The target is the molybdopterin binding motif of CinA, and the binder is a nanobody whose residues are numbered sequentially along the chain.

Target sequence: MPIIEQTLGKLLLEHKLTIGTVESATGGLTAARIISVPGASVYCMGGIIAYHNEIKMSLAGVNYATLLAYGAVSSQVAEQMATGGRKALGVDICLSDTGIAGPDGGTEDKPVGLYYIGLATPKGIWNRKFVFKGERNQTREAAVIASLEWVVEILSR

Starting nanobody: QVQLQESGGGLVQAGGSLRLSCAASAALSIFSIVGWYRQAPGKERAAAAAALLSGKTYAADSVKGRFTISRDNAKNTVYLQMNSLKPEDTAVYYCAALTEGDFYRNYWGQGTQVTVSS

Backbone model:
């Protein structure tokens, strides 16, 4: 049975598309999963680990007003990270994430396990919200899988 | 729970100056970004200025060169120095702050009114 990153790589090759990432809570795990497939350098240009808010701004082009208004874990920041990453990396598709991996940091309206995944393509910019269950690294892994599944879903239409 | 309290608003004539203060109940060093928003009558809330923990500052084009944001770490206070005030600067001014990290914590003050008369 093909694993998600192998399926993604096949689809990116078939569509002649490139991909990159701007990652916060996943810490580079999304890009690492993509490049685990031999030959991924054809379609994966790389990623930015935008862990601190200043890096989200300086490298991914996230607006300071958006960060102040909505916080780092928000649909707005996820979309700006994906948009800015698509431009900065020169890719067709950019995935982003921002989330609360835990065990601390949650609030009533933003619980531990909350992730926003951003997606920027030539056709537009979108986000998806998830609240994953599990320990810190389990939620980070779930976000990686959800990110790759989203692109596979779109490219399989 | 962190609290932000604005002060220093009021009535001022065009061309005048005001300094707004925002006192934080916690050390300023916990905030990656602090800043000021304003909301004029009938308008959406808009960013006016911000300062990063690194010392880098931002200002909206409409206030660039007239408004300066600064910090006093000893007093846990953020300032907005507003010079050459214009009637269009009339608004409720809000202090805002964001903690660092992937987890969310942003804070807002209650607002202080600035009215600039002609």
């Amino acid at each position: 049975m093909p694993i998600i990153e192998q399926t993604l790589g096949k689809l990116l090759l078939e569509h002649k598309l490139t991909i990159g990432t701007v990652e916060s809570a996943t810490g580079g795990l999304t890009a690492a999963r993509i490049i685990s497939v031999p030959g991924a350098s054809v379609y994966c240009m790389g990623g930015i680990i935008a862990y601190h808010n200043e890096i989200k701004m300086s490298l991914a082009g996230v607006n300071y007003a958006t960060l102040l208004a909505y916080g780092a874990v928000s649909s707005q920041v996820a979309e700006q990270m994906a948009t800015g990453g698509r431009k900065a990396l020169g890719v067709d598709i950019c995935l982003s994430d921002t989330g609360i991996a835990g065990p601390d940091g949650g609030t009533e309206d933003k619980p531990v396990g909350l992730y926003y995944i951003g997606l920027a393509t030539p056709k537009g910019i979108w986000n998806r919200k998830f609240v994953f269950k599990g320990e810190r690294n389990q939620t980070r892994e779930a976000a990686v899988i959800a990110s790759l599944e989203w692109v596979v879903e779109i490219l399989s239409r | 729970q962190v609290q932000l309290q604005e002060s220093g608003g009021g009535l001022v004539q065009a061309g005048g100056s005001l300094r707004l203060s925002c006192a934080a109940s916690a050390a300023l060093s916990i905030f990656s970004i602090v800043g000021w928003y304003r909301q004029a009558p009938g308008k959406e809330r808009a960013a006016a200025a911000a300062a990063l923990l690194s010392g880098k500052t931002y200002a909206a084009d409409s206030v660039k060169g007239r408004f300066t944001i600064s910090r006093d770490n000893a007093k846990n206070t953020v300032y907005l120095q507003m010079n050459s005030l214009k009637p269009e600067d009339t608004a409720v001014y809000y202090c805002a702050a964001l903690t660092e990290g992937d987890f969310y914590r942003n804070y807002w003050g209650q607002g202080t009114q600035v009215t600039v008369s002609s």

Everything below, structures and outcomes alike, comes from a structure prediction model; none of it has been measured in an assay.

The first candidate makes two substitutions in CDR3 of the starting design, L98F and N106S. L98 packs against target L67 and G71, while the side chain of N106 hydrogen-bonds to the backbone of target L68 and A69. Together the changes are expected to hurt badly, so the starting design remains the running best. F98 keeps the old contacts and adds L68, but S106 has no lasting contact with the target. The lost hydrogen bonds are a likely cause, though the pair can't be separated.

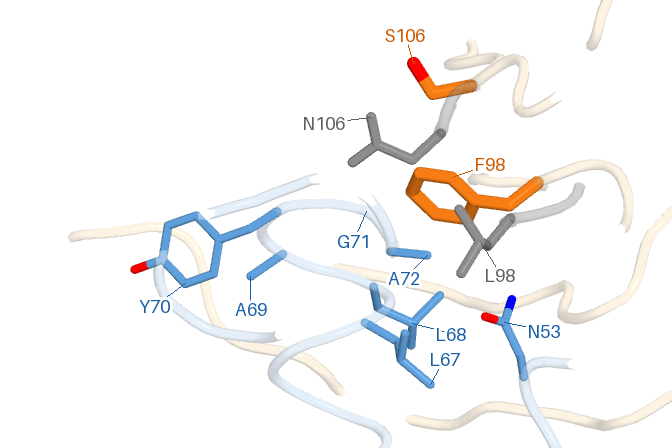
Close-up of L98F and N106S, with the old side chains in gray, the new ones in orange and target residues N53, L67, L68, A69, Y70, G71 and A72 in blue. These views use one predicted model apiece and draw its polar contacts as dashes; the text goes by what most predictions agree on, which may be fewer bonds.

Next comes I33F in CDR1. I33 sits against target L67 and L68, a greasy patch, and phenylalanine is also greasy but bulkier. The calculation disfavors it, and I33 stays. F33 actually touches more of the target, reaching M57 and Y64 as well as both leucines, so contact count doesn't explain the loss. The larger ring may simply fit less comfortably.

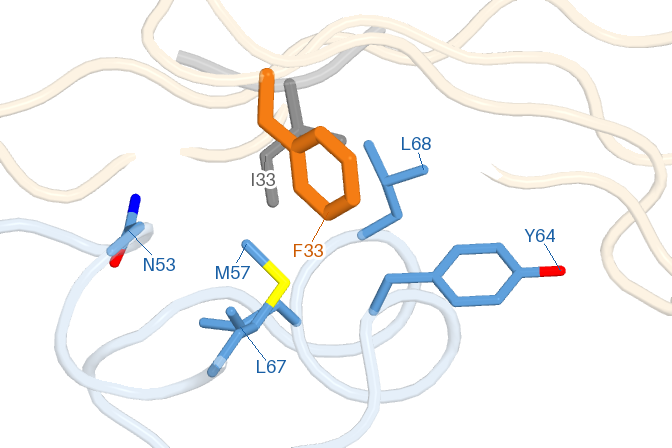
Close-up of I33F with target residues N53, M57, Y64, L67 and L68.

In CDR2, A50 is a small residue resting on target Y64. The candidate is A50Y, which would set one aromatic ring near another. It is strongly disfavored by the calculation, and the running best doesn't change. The model can't place Y50 with any confidence, so there are no new contacts to read. A plausible reason is size: tyrosine needs far more room than alanine.

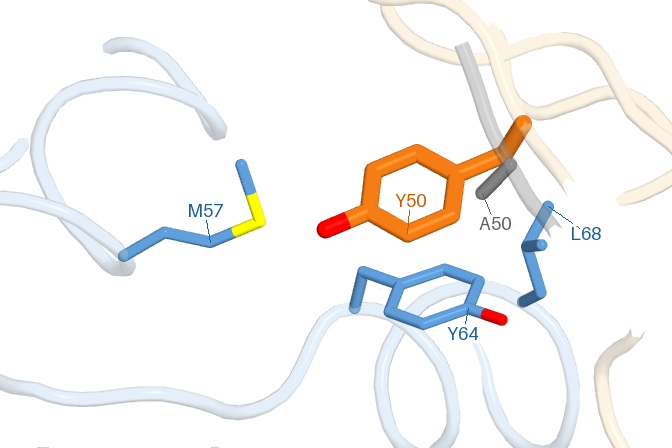
Close-up of A50Y with target residues M57, Y64 and L68.

Also in CDR2, L52 packs on target E54 and M57. L52D swaps that greasy side chain for a negatively charged one. The predicted effect is close to nil, and L52 is retained. D52 ends up near target E54, which carries the same charge and should be unwelcome. Elsewhere, I33 trades L67 for Y64 and E100 gains a hydrogen bond to H52, which may offset the cost.

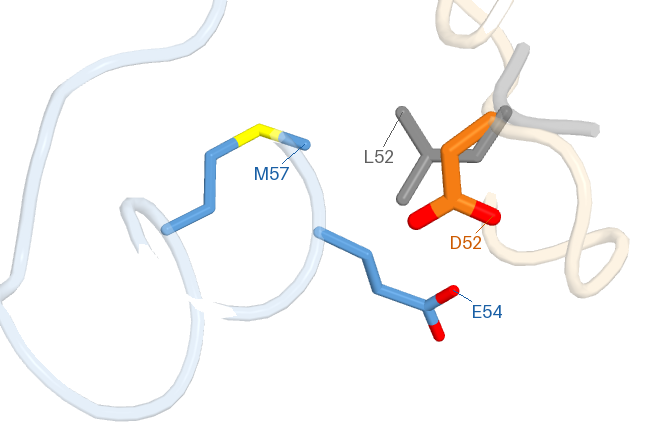
Close-up of L52D with target residues E54 and M57.

S54, another CDR2 residue, hydrogen-bonds to target E54. The candidate S54E replaces a small polar side chain with a longer acidic one. This too is expected to make little difference, and S54 is kept. E54 of the binder makes only marginal contact with E54 of the target, and the binder's Y58 no longer packs on M57. Two acids side by side should repel, so why there is no visible penalty isn't clear from the contacts.

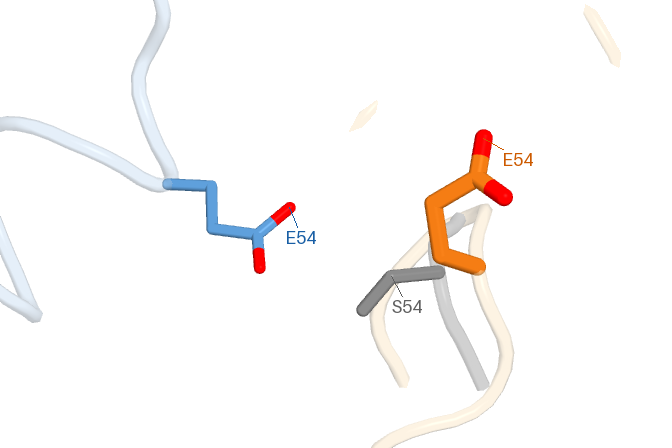
Close-up of S54E with target residue E54.

A96, at the start of CDR3, only grazes target L68. A96V adds a little greasy bulk there. The substitution is expected to help, and it joins the running best. V96 now packs properly on L68, while the framework residue Y37 gives up its packing on A65 and its hydrogen bond to the backbone of A69. The likely gain is a better-filled greasy contact, evidently worth more in the model than what Y37 loses.

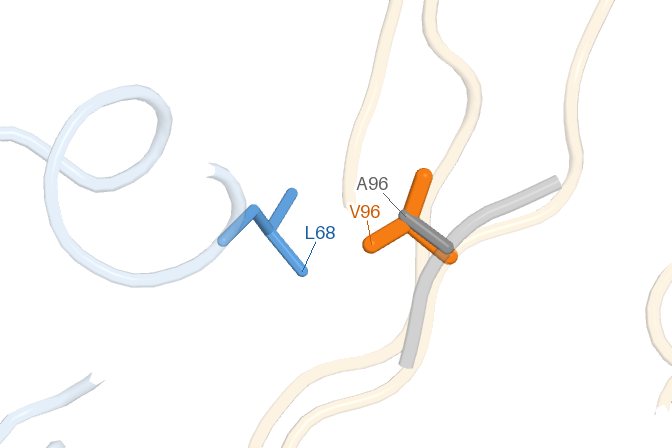
Close-up of A96V with target residue L68.

With V96 in place, the next candidate pairs two CDR3 substitutions, E100A and R105K. E100 packs on target H52 and N53 and hydrogen-bonds to both the side chain and the backbone of N53; R105 packs on T107. The pair is disfavored by the calculation and is dropped. A100 keeps no steady contact, and K105 only brushes T107. Losing a polar, charged side chain beside N53 is a reasonable suspect, but this candidate alone can't assign the blame.

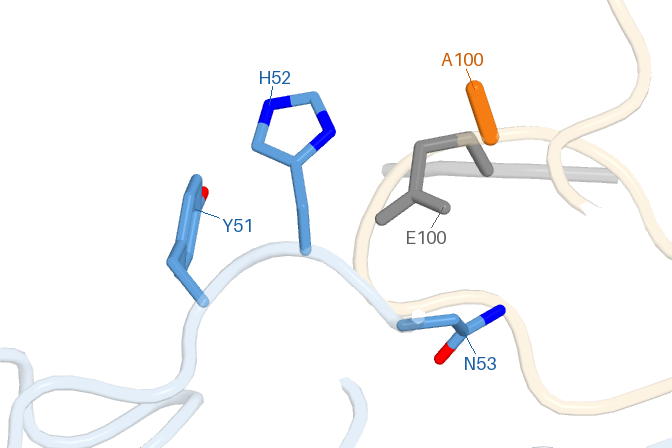
Close-up of E100A with target residues Y51, H52 and N53.

Y104, in CDR3, packs on target A72 and V73 and hydrogen-bonds to the backbone of Y51. Y104S removes the whole ring and leaves a small polar side chain. The model expects this to help, and S104 enters the running best. Yet S104 makes only light contact with N53 and A72, so the contacts don't account for the gain. Perhaps a large ring is a poor fit here.

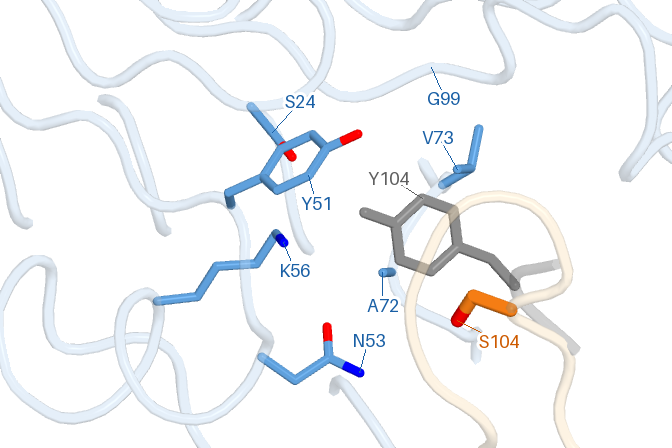
Close-up of Y104S with target residues S24, Y51, N53, K56, A72, V73 and G99.

Position 50 comes up again, this time as A50W. The alanine still rests on target Y64, and tryptophan is the largest side chain available. The candidate is expected to hurt severely, leaving A50 in place. W50 does pack on Y64, and D102 gains a hydrogen bond to Y51, but A47 loses its packing on A65. As with tyrosine, bulk seems the simplest explanation.

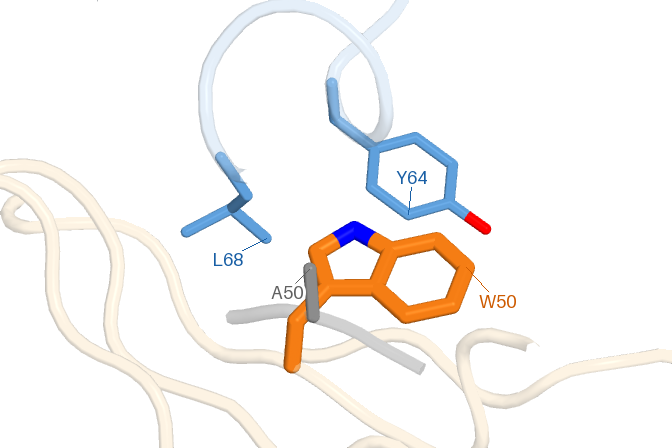
Close-up of A50W with target residues Y64 and L68.

Two neighbors in CDR3 now change together: F103L and S104D. F103 packs on target D104 and G105, and S104 has just the light contacts described above. The pair is favored by the calculation, and both substitutions are carried forward. L103 only skims G105, G106 and T107. D104 of the binder does much more: it packs on G71, A72 and V73, hydrogen-bonds to the backbone of A72 and V73, and forms a salt bridge with K110. An acid near a lysine is an attractive explanation, but F103L came along too, so the credit stays shared.

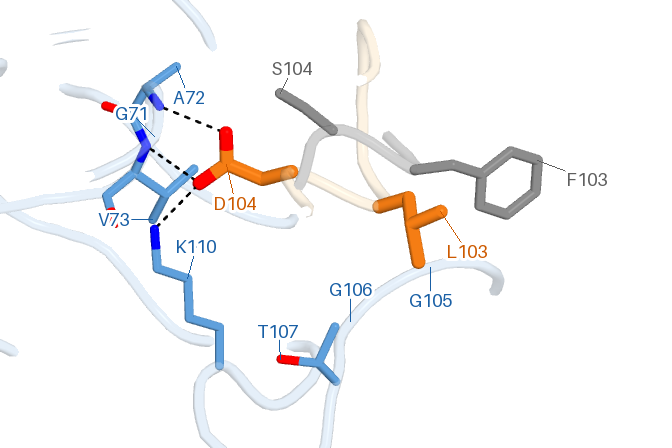
Close-up of F103L and S104D with target residues G71, A72, V73, G105, G106, T107 and K110.

The next candidate combines L52M in CDR2 with D104E in CDR3. L52 packs on target E54 and M57; D104 has the contacts just listed. Both swaps are conservative, one greasy for greasy and one acid for acid. Even so, the pair is expected to hurt, and the running best keeps L52 and D104. M52 holds the same contacts, and E104 keeps the hydrogen bonds and salt bridge but stops packing on V73. The extra length of glutamate may suit this spot less well, although L52M can't be ruled out as a contributor.

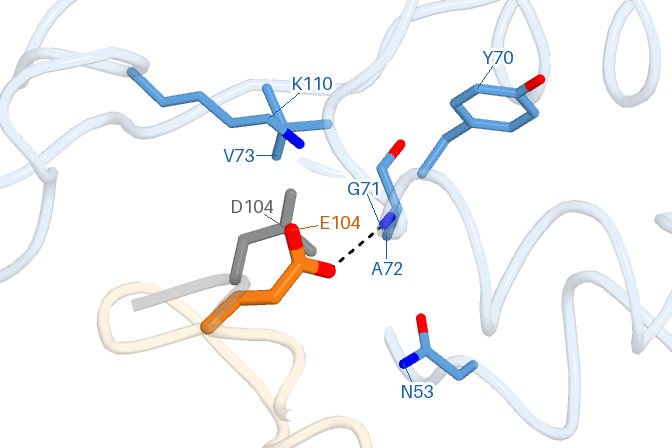
Close-up of D104E with target residues N53, Y70, G71, A72, V73 and K110.

L103I tests the shape of a greasy side chain in CDR3, where L103 lightly touches target G105, G106 and T107. It comes out roughly level with the running best, which keeps L103. I103 packs more firmly on G105, but D102 loses its packing on I100 and a backbone-to-backbone hydrogen bond with G106. The two side chains are alike in size and greasiness, and the gains and losses plausibly cancel.

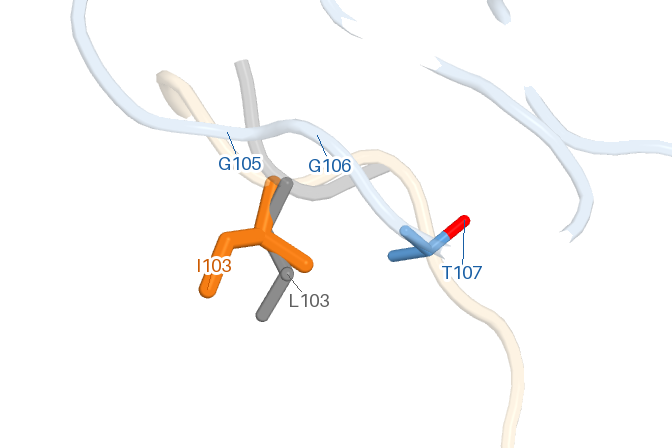
Close-up of L103I with target residues G105, G106 and T107.

G35, in CDR1, has no side chain and hardly meets target L68. G35W puts the biggest side chain where there was none. The calculation disfavors this heavily, and G35 remains. W35 does pack on Y64 and L68, but I33 loses its contacts with those same two residues, and Y37 loses its hydrogen bond to the backbone of A65. The ring most likely displaces neighbors that were already doing useful work.

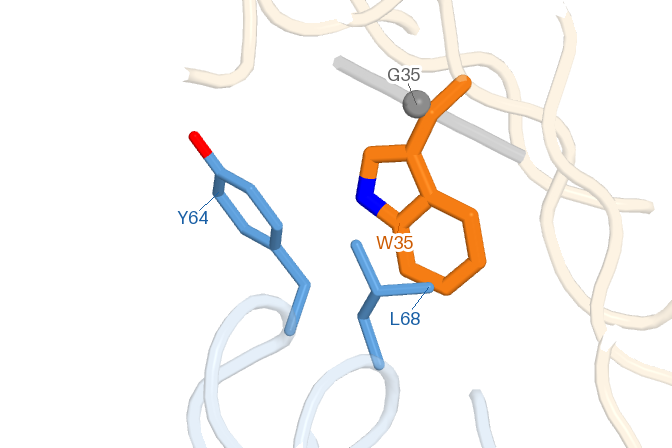
Close-up of G35W with target residues Y64 and L68.

D102, in CDR3, packs on target I100, forms a salt bridge with R136 and shares a backbone-to-backbone hydrogen bond with G106. D102S removes the charge but stays small and polar. The predicted result is essentially unchanged, and D102 is retained. S102 keeps the backbone bond to G106 and its side chain hydrogen-bonds to the backbone of target D104, though E100 loses its hydrogen bonds to H52 and the N53 side chain. The new polar contact may make up for the lost salt bridge.

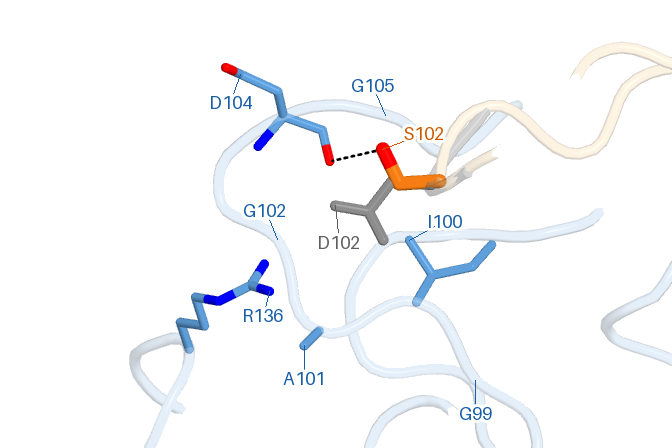
Close-up of D102S with target residues G99, I100, A101, G102, D104, G105 and R136.

I33F returns in the improved background, where I33 packs on target Y64 and L68. Again it is expected to hurt, and the isoleucine stays. F33 once more spreads over M57, Y64, L67 and L68, while E100 loses its hydrogen bond to H52. The same outcome in two backgrounds strengthens the idea that the bulkier ring fits poorly, despite its wider contact.

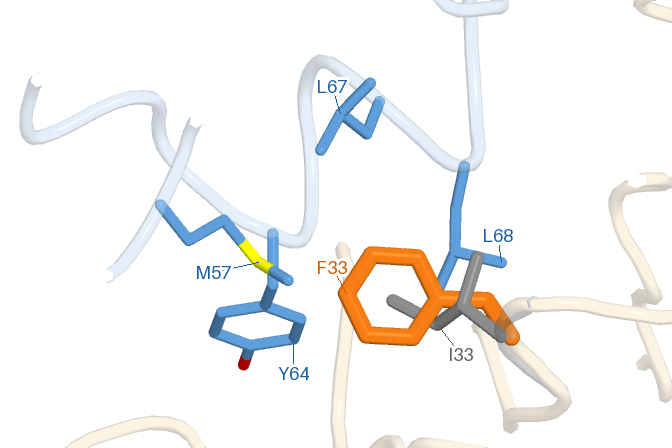
Close-up of I33F in the later background with target residues M57, Y64, L67 and L68.

Then R105K is tried by itself. R105 packs on target T107, and lysine keeps the positive charge. The candidate is predicted to perform about as well as the running best, so R105 is kept. K105 barely meets T107, and E100 loses its hydrogen bonds to H52 and the N53 side chain. Retaining the charge may be enough here. It also makes E100A the likelier culprit in the earlier pair, though that pair was tested in a different background.

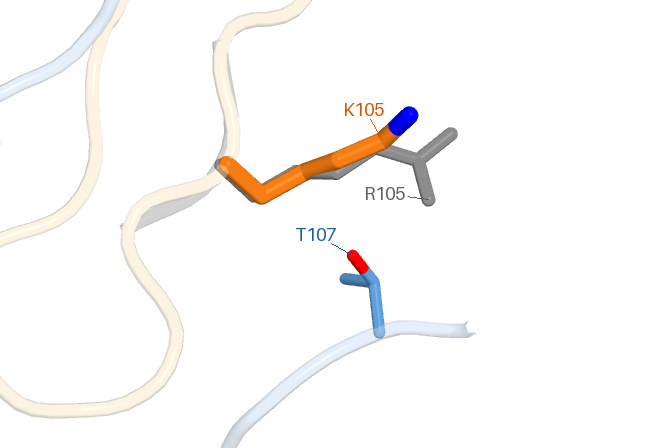
Close-up of R105K with target residue T107.

The overall best is therefore the design carrying A96V, F103L and, at position 104, tyrosine replaced by serine and then by aspartate. It is predicted to be far better than the starting nanobody.

Final nanobody: QVQLQESGGGLVQAGGSLRLSCAASAALSIFSIVGWYRQAPGKERAAAAAALLSGKTYAADSVKGRFTISRDNAKNTVYLQMNSLKPEDTAVYYCVALTEGDLDRNYWGQGTQVTVSS

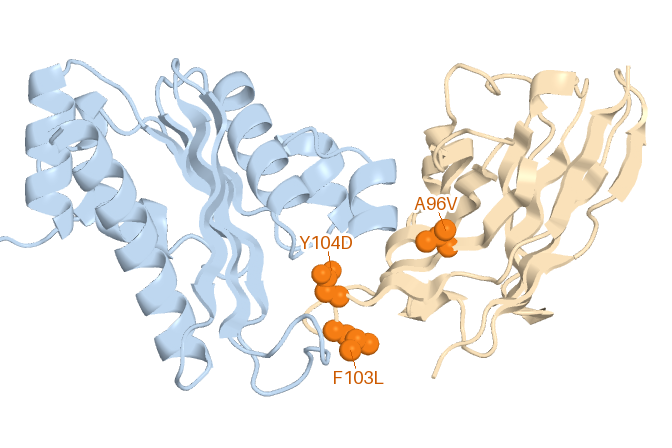
The whole final complex, with the target in pale blue, the binder in pale orange and the side chains that differ from the start as orange spheres.

What do the predictions favor against this target? Around target Y64, A65, L67 and L68, they favor compact greasy side chains: I33 over phenylalanine, and V96 over alanine. They also favor leaving A50 and G35 small, since large aromatics there are heavily penalized even when they touch the target. More contact is not the same as a better fit.

Along the target's G71 to V73 loop, near K110, position 104 suits a short acidic side chain. Serine beats tyrosine outright; the further step to aspartate came with F103L, and the setback with glutamate came with L52M, so those two lessons are less certain. At position 103, leucine and isoleucine are interchangeable.

Near target N53, E100 is worth keeping for its polar contacts, with some doubt because its removal was tested only alongside R105K. N106, which hydrogen-bonds to the backbone of L68 and A69, also looks worth keeping, but its loss was tested only alongside L98F. Positions 52, 54, 102 and 105 tolerate the single substitutions tried, so they are reasonable places to vary. Avoid above all forcing big rings into the tight center of the interface, and be wary of giving up polar side chains that reach the target's backbone.